# Ranking nanobody variants against a Moorella Coat F domain protein

The surface this nanobody covered on its target, a Coat F domain protein from Moorella, was mostly helical. Leucines and methionines lay among glutamines and arginines, offering both greasy patches and polar partners. Every structure and outcome described here came from computation, and no affinity was measured.

Target sequence: MDWRDKIRRVLELDQTELALWSEIAAGAPSEKLRAIIRAMMEREREEMRALQSILTSHGGWYPGPAGPSGYPPYSEKD

Starting nanobody: QVQLQESGGGLVQAGGSLRLSCTTSGFTQSDYVNSWFRQAPGEEREFVGAIRVSSGSTDYADSVKGRFTISRDNAKNTFYLQMNSLKTEDTAVYYCAAMFLVTKDTRNPELYAYWGQGTQVTVSS

Modelled complex:
Amino acid sequence: MDWRDKIRRVLELDQTELALWSEIAAGAPSEKLRAIIRAMMEREREEMRALQSILTSHGGWYPGPAGPSGYPPYSEKD
Amino acid sequence: QVQLQESGGGLVQAGGSLRLSCTTSGFTQSDYVNSWFRQAPGEEREFVGAIRVSSGSTDYADSVKGRFTISRDNAKNTFYLQMNSLKTEDTAVYYCAAMFLVTKDTRNPELYAYWGQGTQVTVSS
């Protein structure tokens, strides 16, 4: 698995984690705890943006479901 | 950089129409959700609608259903919000956003890490 594929997998886990934190925040017993959790969620979103920027800077291609076909897939090893 | 860029906002009379665009770039995932949210002064961000890129499936807030339509141009990596029968209560800053792993809760803005800068829509009577 290419190192960029591994970052892509981390981003998927981060999205799942963010959804769980949102549920935890919704069930929290106090506003102070909710505020802490929401601050943690914002830092998580910042990390996701940073990781996505790394992929953009080093990927050289855009593999969306409707993205351009014919670009090289991940076939490289790291 | 990963970017979402809105355009097409402006001033329009009630009953009129406006089309917003959101160009998405730098994403490397094959499936994701593009959504529109809006925020009026002093209010929280409100869900407007979403489209799942892989399926084309759409979801709309009740307040805009039947008046607003989301579509996507695959060749341009652009999705649109067509707003018809505009009302003064539609006045807001409109934001586009993206979520890469589709979860069941696409209406929750807290789950979106990627946002555009917003575009102002003002509906006058």

Residues are numbered sequentially along each chain, without an antibody numbering scheme. In the starting model, the binder's CDR3 loop spanned the target from Gln15 and Ser22 across to Arg45 and Gln52, while its CDR1 loop met Gln52, Leu55 and Thr56. Each design was built on, and compared with, the best one so far, called the reference.

## 1. L111A

According to the prediction, L111A made the binder far worse at holding the target. Leu111, in CDR3, had rested against the target's Leu18 and Ala19 and made a backbone hydrogen bond to Gln15. With alanine, no reliable pose emerged. A lone methyl group was probably too short to cover that nonpolar patch, and the starting design remained the reference.

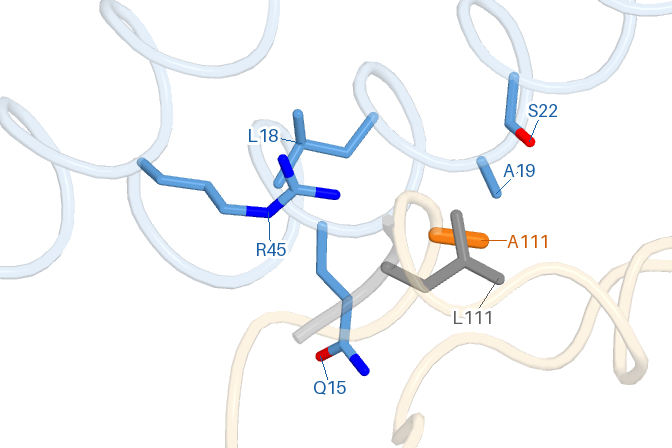
L111A near target Gln15, Leu18 and Ala19, with the old side chain in gray, the new one in orange and target residues in blue. Each close-up shows one of several predicted models, with close polar atoms joined by dashes; the text goes by what most predictions agree on, which may be fewer bonds.

## 2. F27W, E110R and Y112W

The quick read on F27W, E110R and Y112W: together they seemed to hurt predicted binding badly. In CDR3, Glu110 had formed a salt bridge with target Arg38 and hydrogen bonds to Ser22 and Arg45. Binder Phe27, in CDR1, had only grazed target Gln52, as binder Tyr112 had target Arg45. The variant could not be placed with confidence. Reversing a charge beside arginines was a plausible cause, though any of the swaps could have contributed.

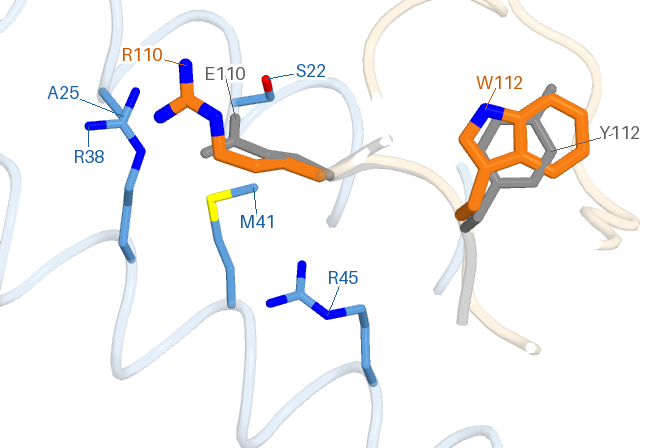
E110R and Y112W laid onto the reference pose, with target Ser22, Arg38, Met41 and Arg45.

## 3. Y112R

The Y112R variant's modelled engagement with the target faded sharply, leaving no convincing pose. This CDR3 tyrosine had merely brushed target Arg45, so its contacts did not explain the loss. The ring may have supported the loop's shape, or an extra positive charge may have been unwelcome.

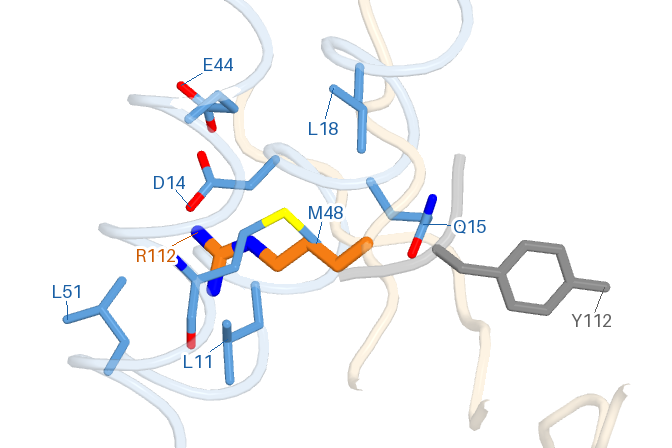
Y112R laid onto the reference pose, with target Gln15, Leu18, Glu44 and Met48.

## 4. A113L

Introducing A113L was predicted to raise binding to the target. Ala113, in CDR3, had sat against target Arg45 and Met48, with a backbone hydrogen bond to Arg49. Leucine kept all of this and also packed against Arg49. Arginine has a hydrocarbon stem below its charged tip, so a longer nonpolar side chain plausibly fitted this spot better.

The pose shifted, bringing binder Leu101 onto target Leu11 and Gln15, while binder Glu110 lost its hydrogen bond to target Ser22. This design became the reference.

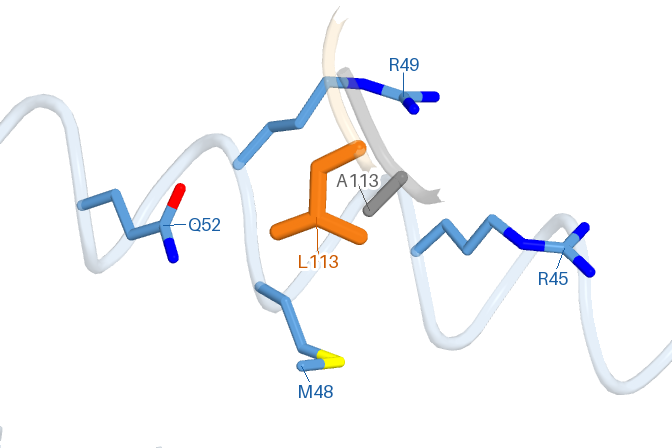
A113L among target Arg45, Met48, Arg49 and Gln52.

## 5. G26Q, L111H and Y114Q

Relative to the reference, the design with G26Q, L111H and Y114Q was expected to bind far worse. In CDR3, His111 kept target Ala19 but lost Leu18, and Gln114 kept a hydrogen bond to target Gln52 but lost the tyrosine's packing against Arg49. In CDR1, Gln26 gave up glycine's faint contact with target Thr56. Thinner nonpolar packing may have been the problem, but the pose also moved, and no swap could be singled out.

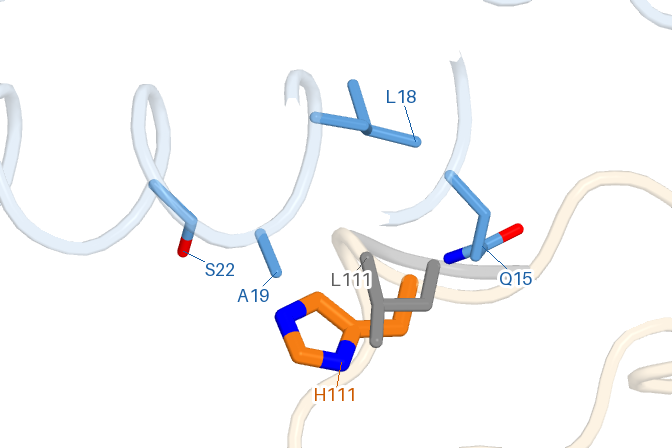
L111H beside target Gln15, Leu18, Ala19 and Ser22.

## 6. F100M, L101G and L113Q

I'd call the CDR3 trio F100M, L101G and L113Q a loser for predicted binding. Phe100 had leaned on target Trp61, whereas Met100, in a shifted pose, met target Leu11 and Gln15. Gly101 lost the leucine's hold on those same residues. Gln113 added a hydrogen bond to target Gln15 but no longer packed against Arg49. The new contacts apparently did not repay the losses, and the reference stood.

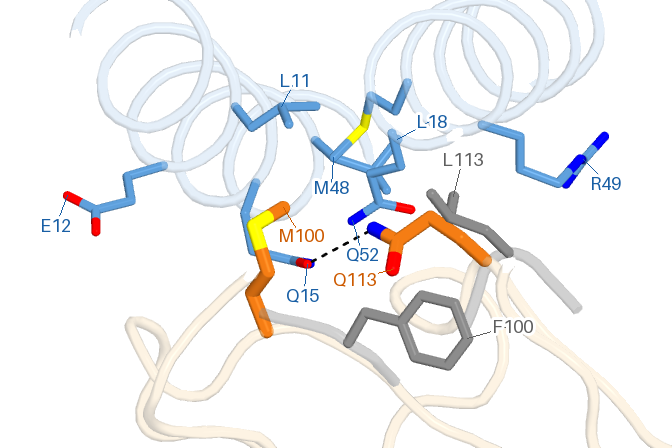
L113Q and F100M with target Leu11, Gln15, Met48 and Arg49.

## 7. Q29F, L101G and V102F

According to the prediction, Q29F, L101G and V102F made the binder better at holding the target. In CDR3, Val102 had made no lasting contact, but Phe102 lay across target Leu11, Glu12 and Gln15. Gly101 largely withdrew from that patch, and as the pose shifted, binder Phe100 picked up target Leu11 and a backbone hydrogen bond to Gln15. In CDR1, Phe29 only skimmed target Trp61, where glutamine had packed, while binder Tyr32 gained a hydrogen bond to target Gln52.

Glycine may have let the loop turn both neighbouring rings toward the helix, though the credit belonged to the set. All three swaps entered the reference.

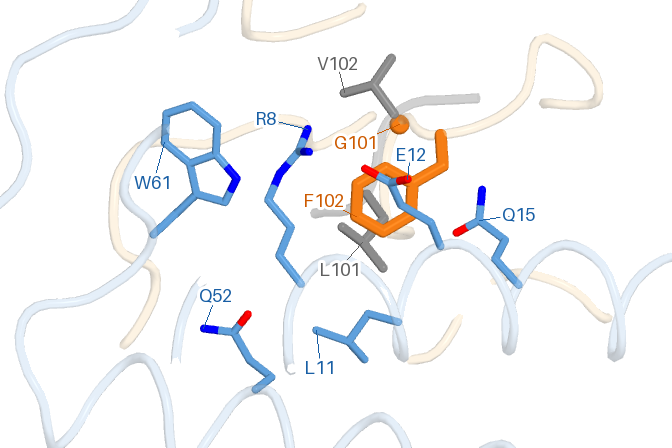
L101G and V102F with target Arg8, Leu11, Glu12 and Gln15.

## 8. L111F

In brief, L111F seemed to hurt computed binding. Phenylalanine reached target Leu18 and Ala19 just as leucine had, but elsewhere in CDR3, Phe100 lost its backbone hydrogen bond to target Gln15. Being nonpolar was apparently not enough here, perhaps because the broad, flat ring fitted less comfortably than a branched chain.

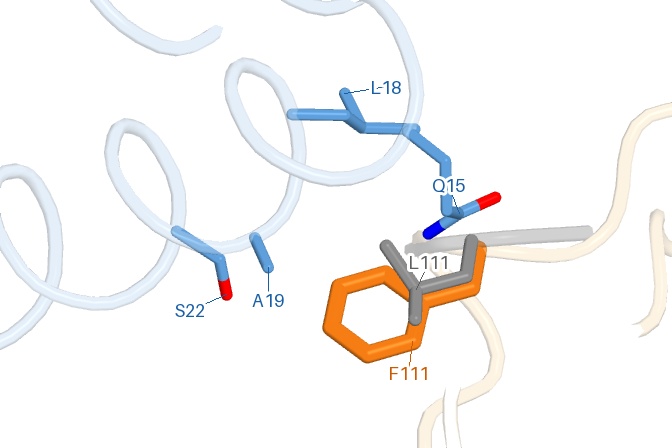
L111F next to target Gln15, Leu18, Ala19 and Ser22.

## 9. L113Q

The L113Q variant's predicted engagement with the target weakened. Glutamine preserved leucine's contacts with target Arg45, Met48 and Arg49 and added a hydrogen bond to Gln15, and the shifted pose brought further contacts elsewhere. The contacts alone therefore did not account for the result. One possibility was that the amide paid more to shed its water than the new bond returned.

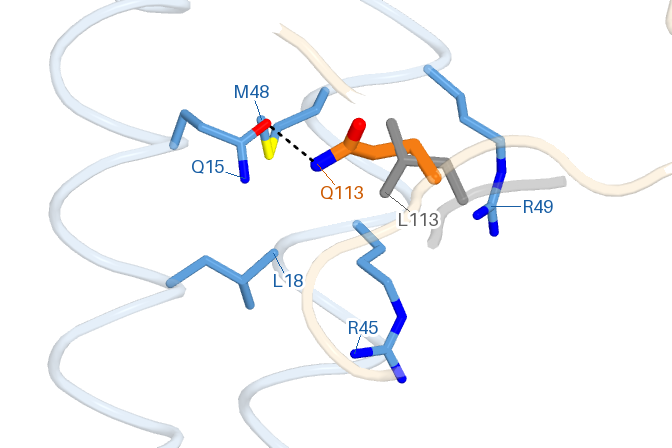
L113Q among target Gln15, Arg45, Met48 and Arg49.

## 10. L111P

Introducing L111P was expected to lower binding steeply. Proline touched target Gln15 in place of Leu18 and Ala19. The binder also shifted, losing the hydrogen bonds from its Tyr32 and Glu110 to target Gln52 and Ser22, respectively. As with alanine, poor coverage of the nonpolar patch was a likely cause, and proline's rigid backbone may also have distorted CDR3.

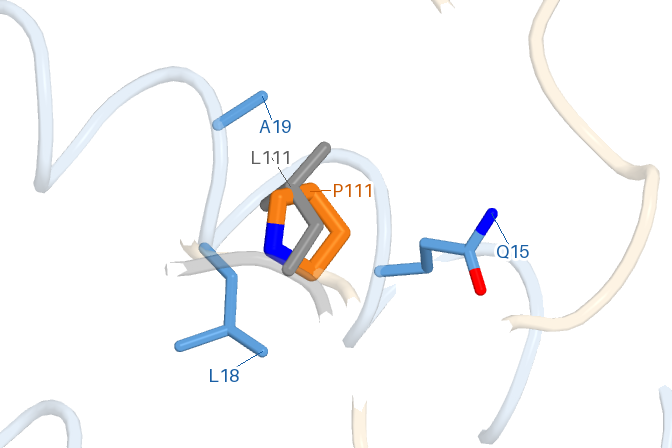
L111P with target Gln15, Leu18 and Ala19.

## 11. S30I

Relative to the reference, S30I probably bound better, going by the model. Ser30, in CDR1, had hardly reached target Trp61, while isoleucine settled against Arg8 and Leu55. A branched hydrocarbon plausibly suited both the leucine and the arginine's stem. The pose adjusted so that binder Phe29 met target Arg8 and Tyr62, although binder Glu110 lost a hydrogen bond to target Ser22. S30I was carried forward.

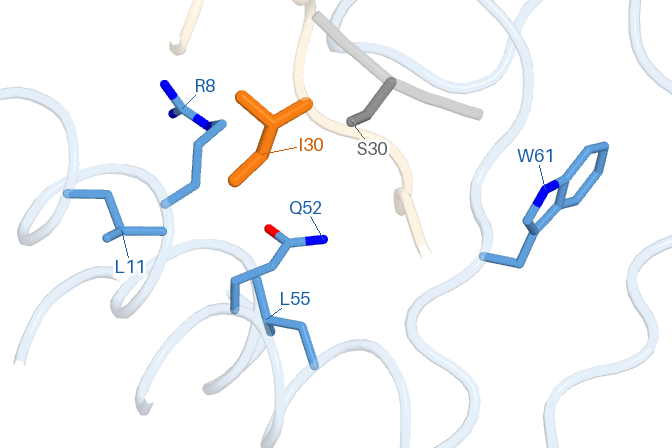
S30I near target Arg8, Leu11, Leu55 and Trp61.

## 12. E110R

I'd call E110R a heavy loser for predicted binding. In the reference, this CDR3 glutamate had lain against target Ser22 and Met41 and held Arg45 through a salt bridge and a backbone hydrogen bond. With arginine, the model found no dependable pose. This time the swap stood alone, which supported the idea that a positive charge was poorly tolerated beside the target's arginines.

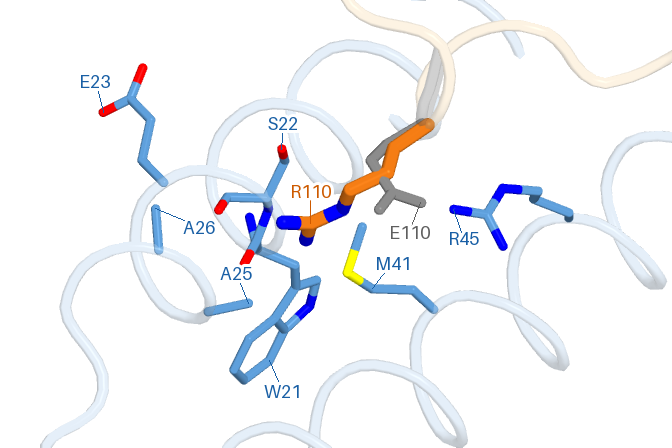
E110R laid onto the reference pose, with target Ser22, Met41 and Arg45.

## 13. F27Y, Y32K and Y112K

According to the prediction, F27Y, Y32K and Y112K left the binder far worse at holding the target, with its placement uncertain. Binder Tyr32 had hydrogen-bonded to target Gln52, while binder Phe27 and Tyr112 had made only glancing contacts. Trading two rings for lysines may have disturbed the loops or added unwelcome charge. That echoed Y112R, but the swaps' shares could not be separated.

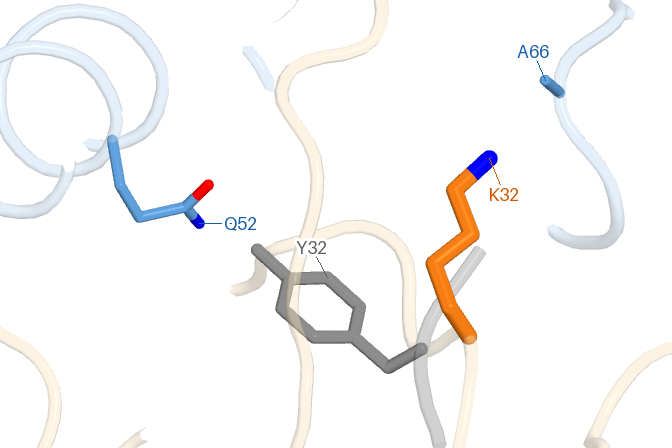
Y32K laid onto the reference pose, with target Gln52 and Ala66.

## 14. T103L

The short take on T103L: it seemed about neutral for modelled binding. Leucine packed against target Gln15, which the CDR3 threonine had only brushed. Meanwhile, binder Glu110 regained its hydrogen bond to target Ser22 but lost its salt bridge to Arg45, and binder Phe29 let go of target Tyr62. Gains and losses may have cancelled, and the reference kept its threonine.

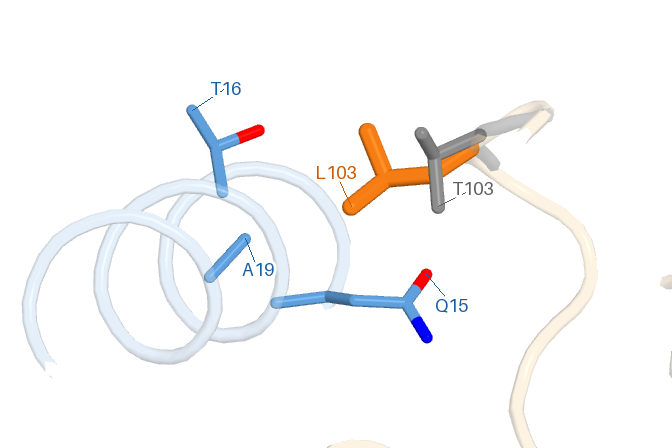
T103L beside target Gln15, Thr16 and Ala19.

## 15. L111N

The L111N variant's computed engagement with the target fell away sharply. Asparagine stayed on target Ala19 but lost Leu18, and elsewhere in CDR3, Phe102 lost target Arg8. Asparagine branches much like leucine but is polar, which suggested that this position needed a greasy surface as well as a suitable shape.

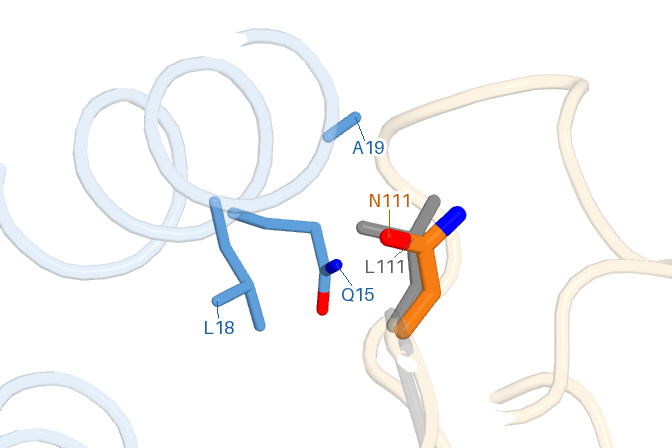
L111N near target Gln15, Leu18 and Ala19.

## 16. M99H, L111M and L113F

Introducing M99H, L111M and L113F into CDR3 was predicted to lower binding greatly, and no trustworthy pose remained. Met99 had scarcely touched target Gln15, but binder Leu111 had covered target Leu18 and Ala19, and binder Leu113 had covered target Arg45 and Met48. Reshaping both leucine contacts at once may have been too much, though His99 could also have played a part.

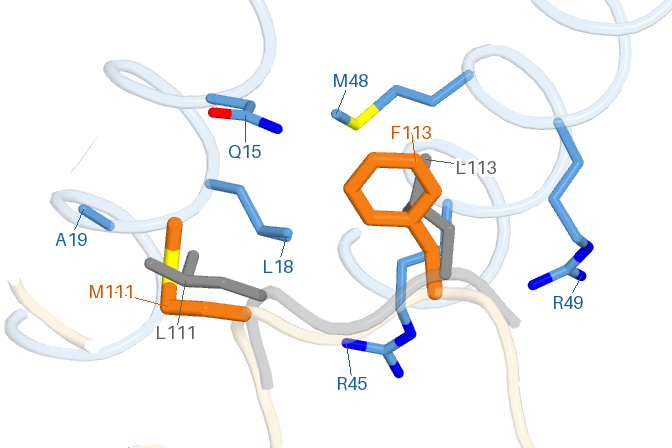
L113F and L111M with target Leu18, Ala19, Arg45 and Met48.

## What this target wants from a binder

Design 11 was the best overall and ranked far above the start, with a confidently predicted interface. It carried Q29F, S30I, L101G, V102F and A113L.

Final sequence: QVQLQESGGGLVQAGGSLRLSCTTSGFTFIDYVNSWFRQAPGEEREFVGAIRVSSGSTDYADSVKGRFTISRDNAKNTFYLQMNSLKTEDTAVYYCAAMFGFTKDTRNPELYLYWGQGTQVTVSS

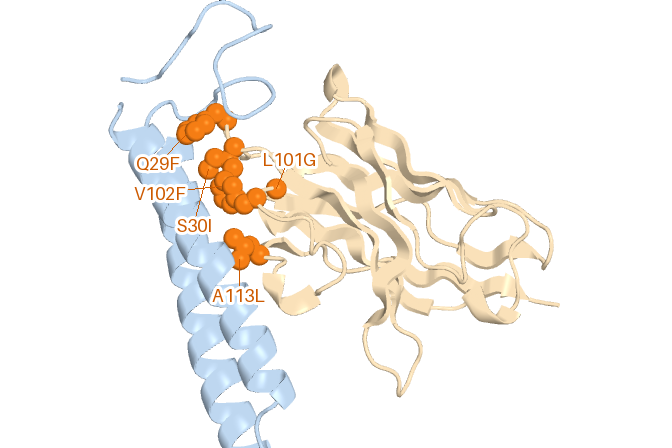
The whole final complex, with the target in pale blue, the binder in pale orange and the side chains that differ from the start as orange spheres.

The predictions favored a CDR3 with leucine at 111 on target Leu18 and Ala19, leucine at 113 on target Arg45 and Met48, and glutamate at 110 paired with target Arg45. They also favored phenylalanines at binder positions 100 and 102, flanking a glycine and covering target Leu11 and Gln15, though that arrangement was only tested as part of a group. In CDR1, they preferred isoleucine to serine at 30, against target Arg8 and Leu55, with binder Phe29 packing alongside and binder Tyr32 hydrogen-bonding to target Gln52.

The predictions argued against smaller, polar, rigid or aromatic replacements at binder position 111, glutamine at 113, and arginine at 110 or 112. Overall, they rewarded well-fitted nonpolar side chains on the target's helices, while an added contact was no guarantee of a better design.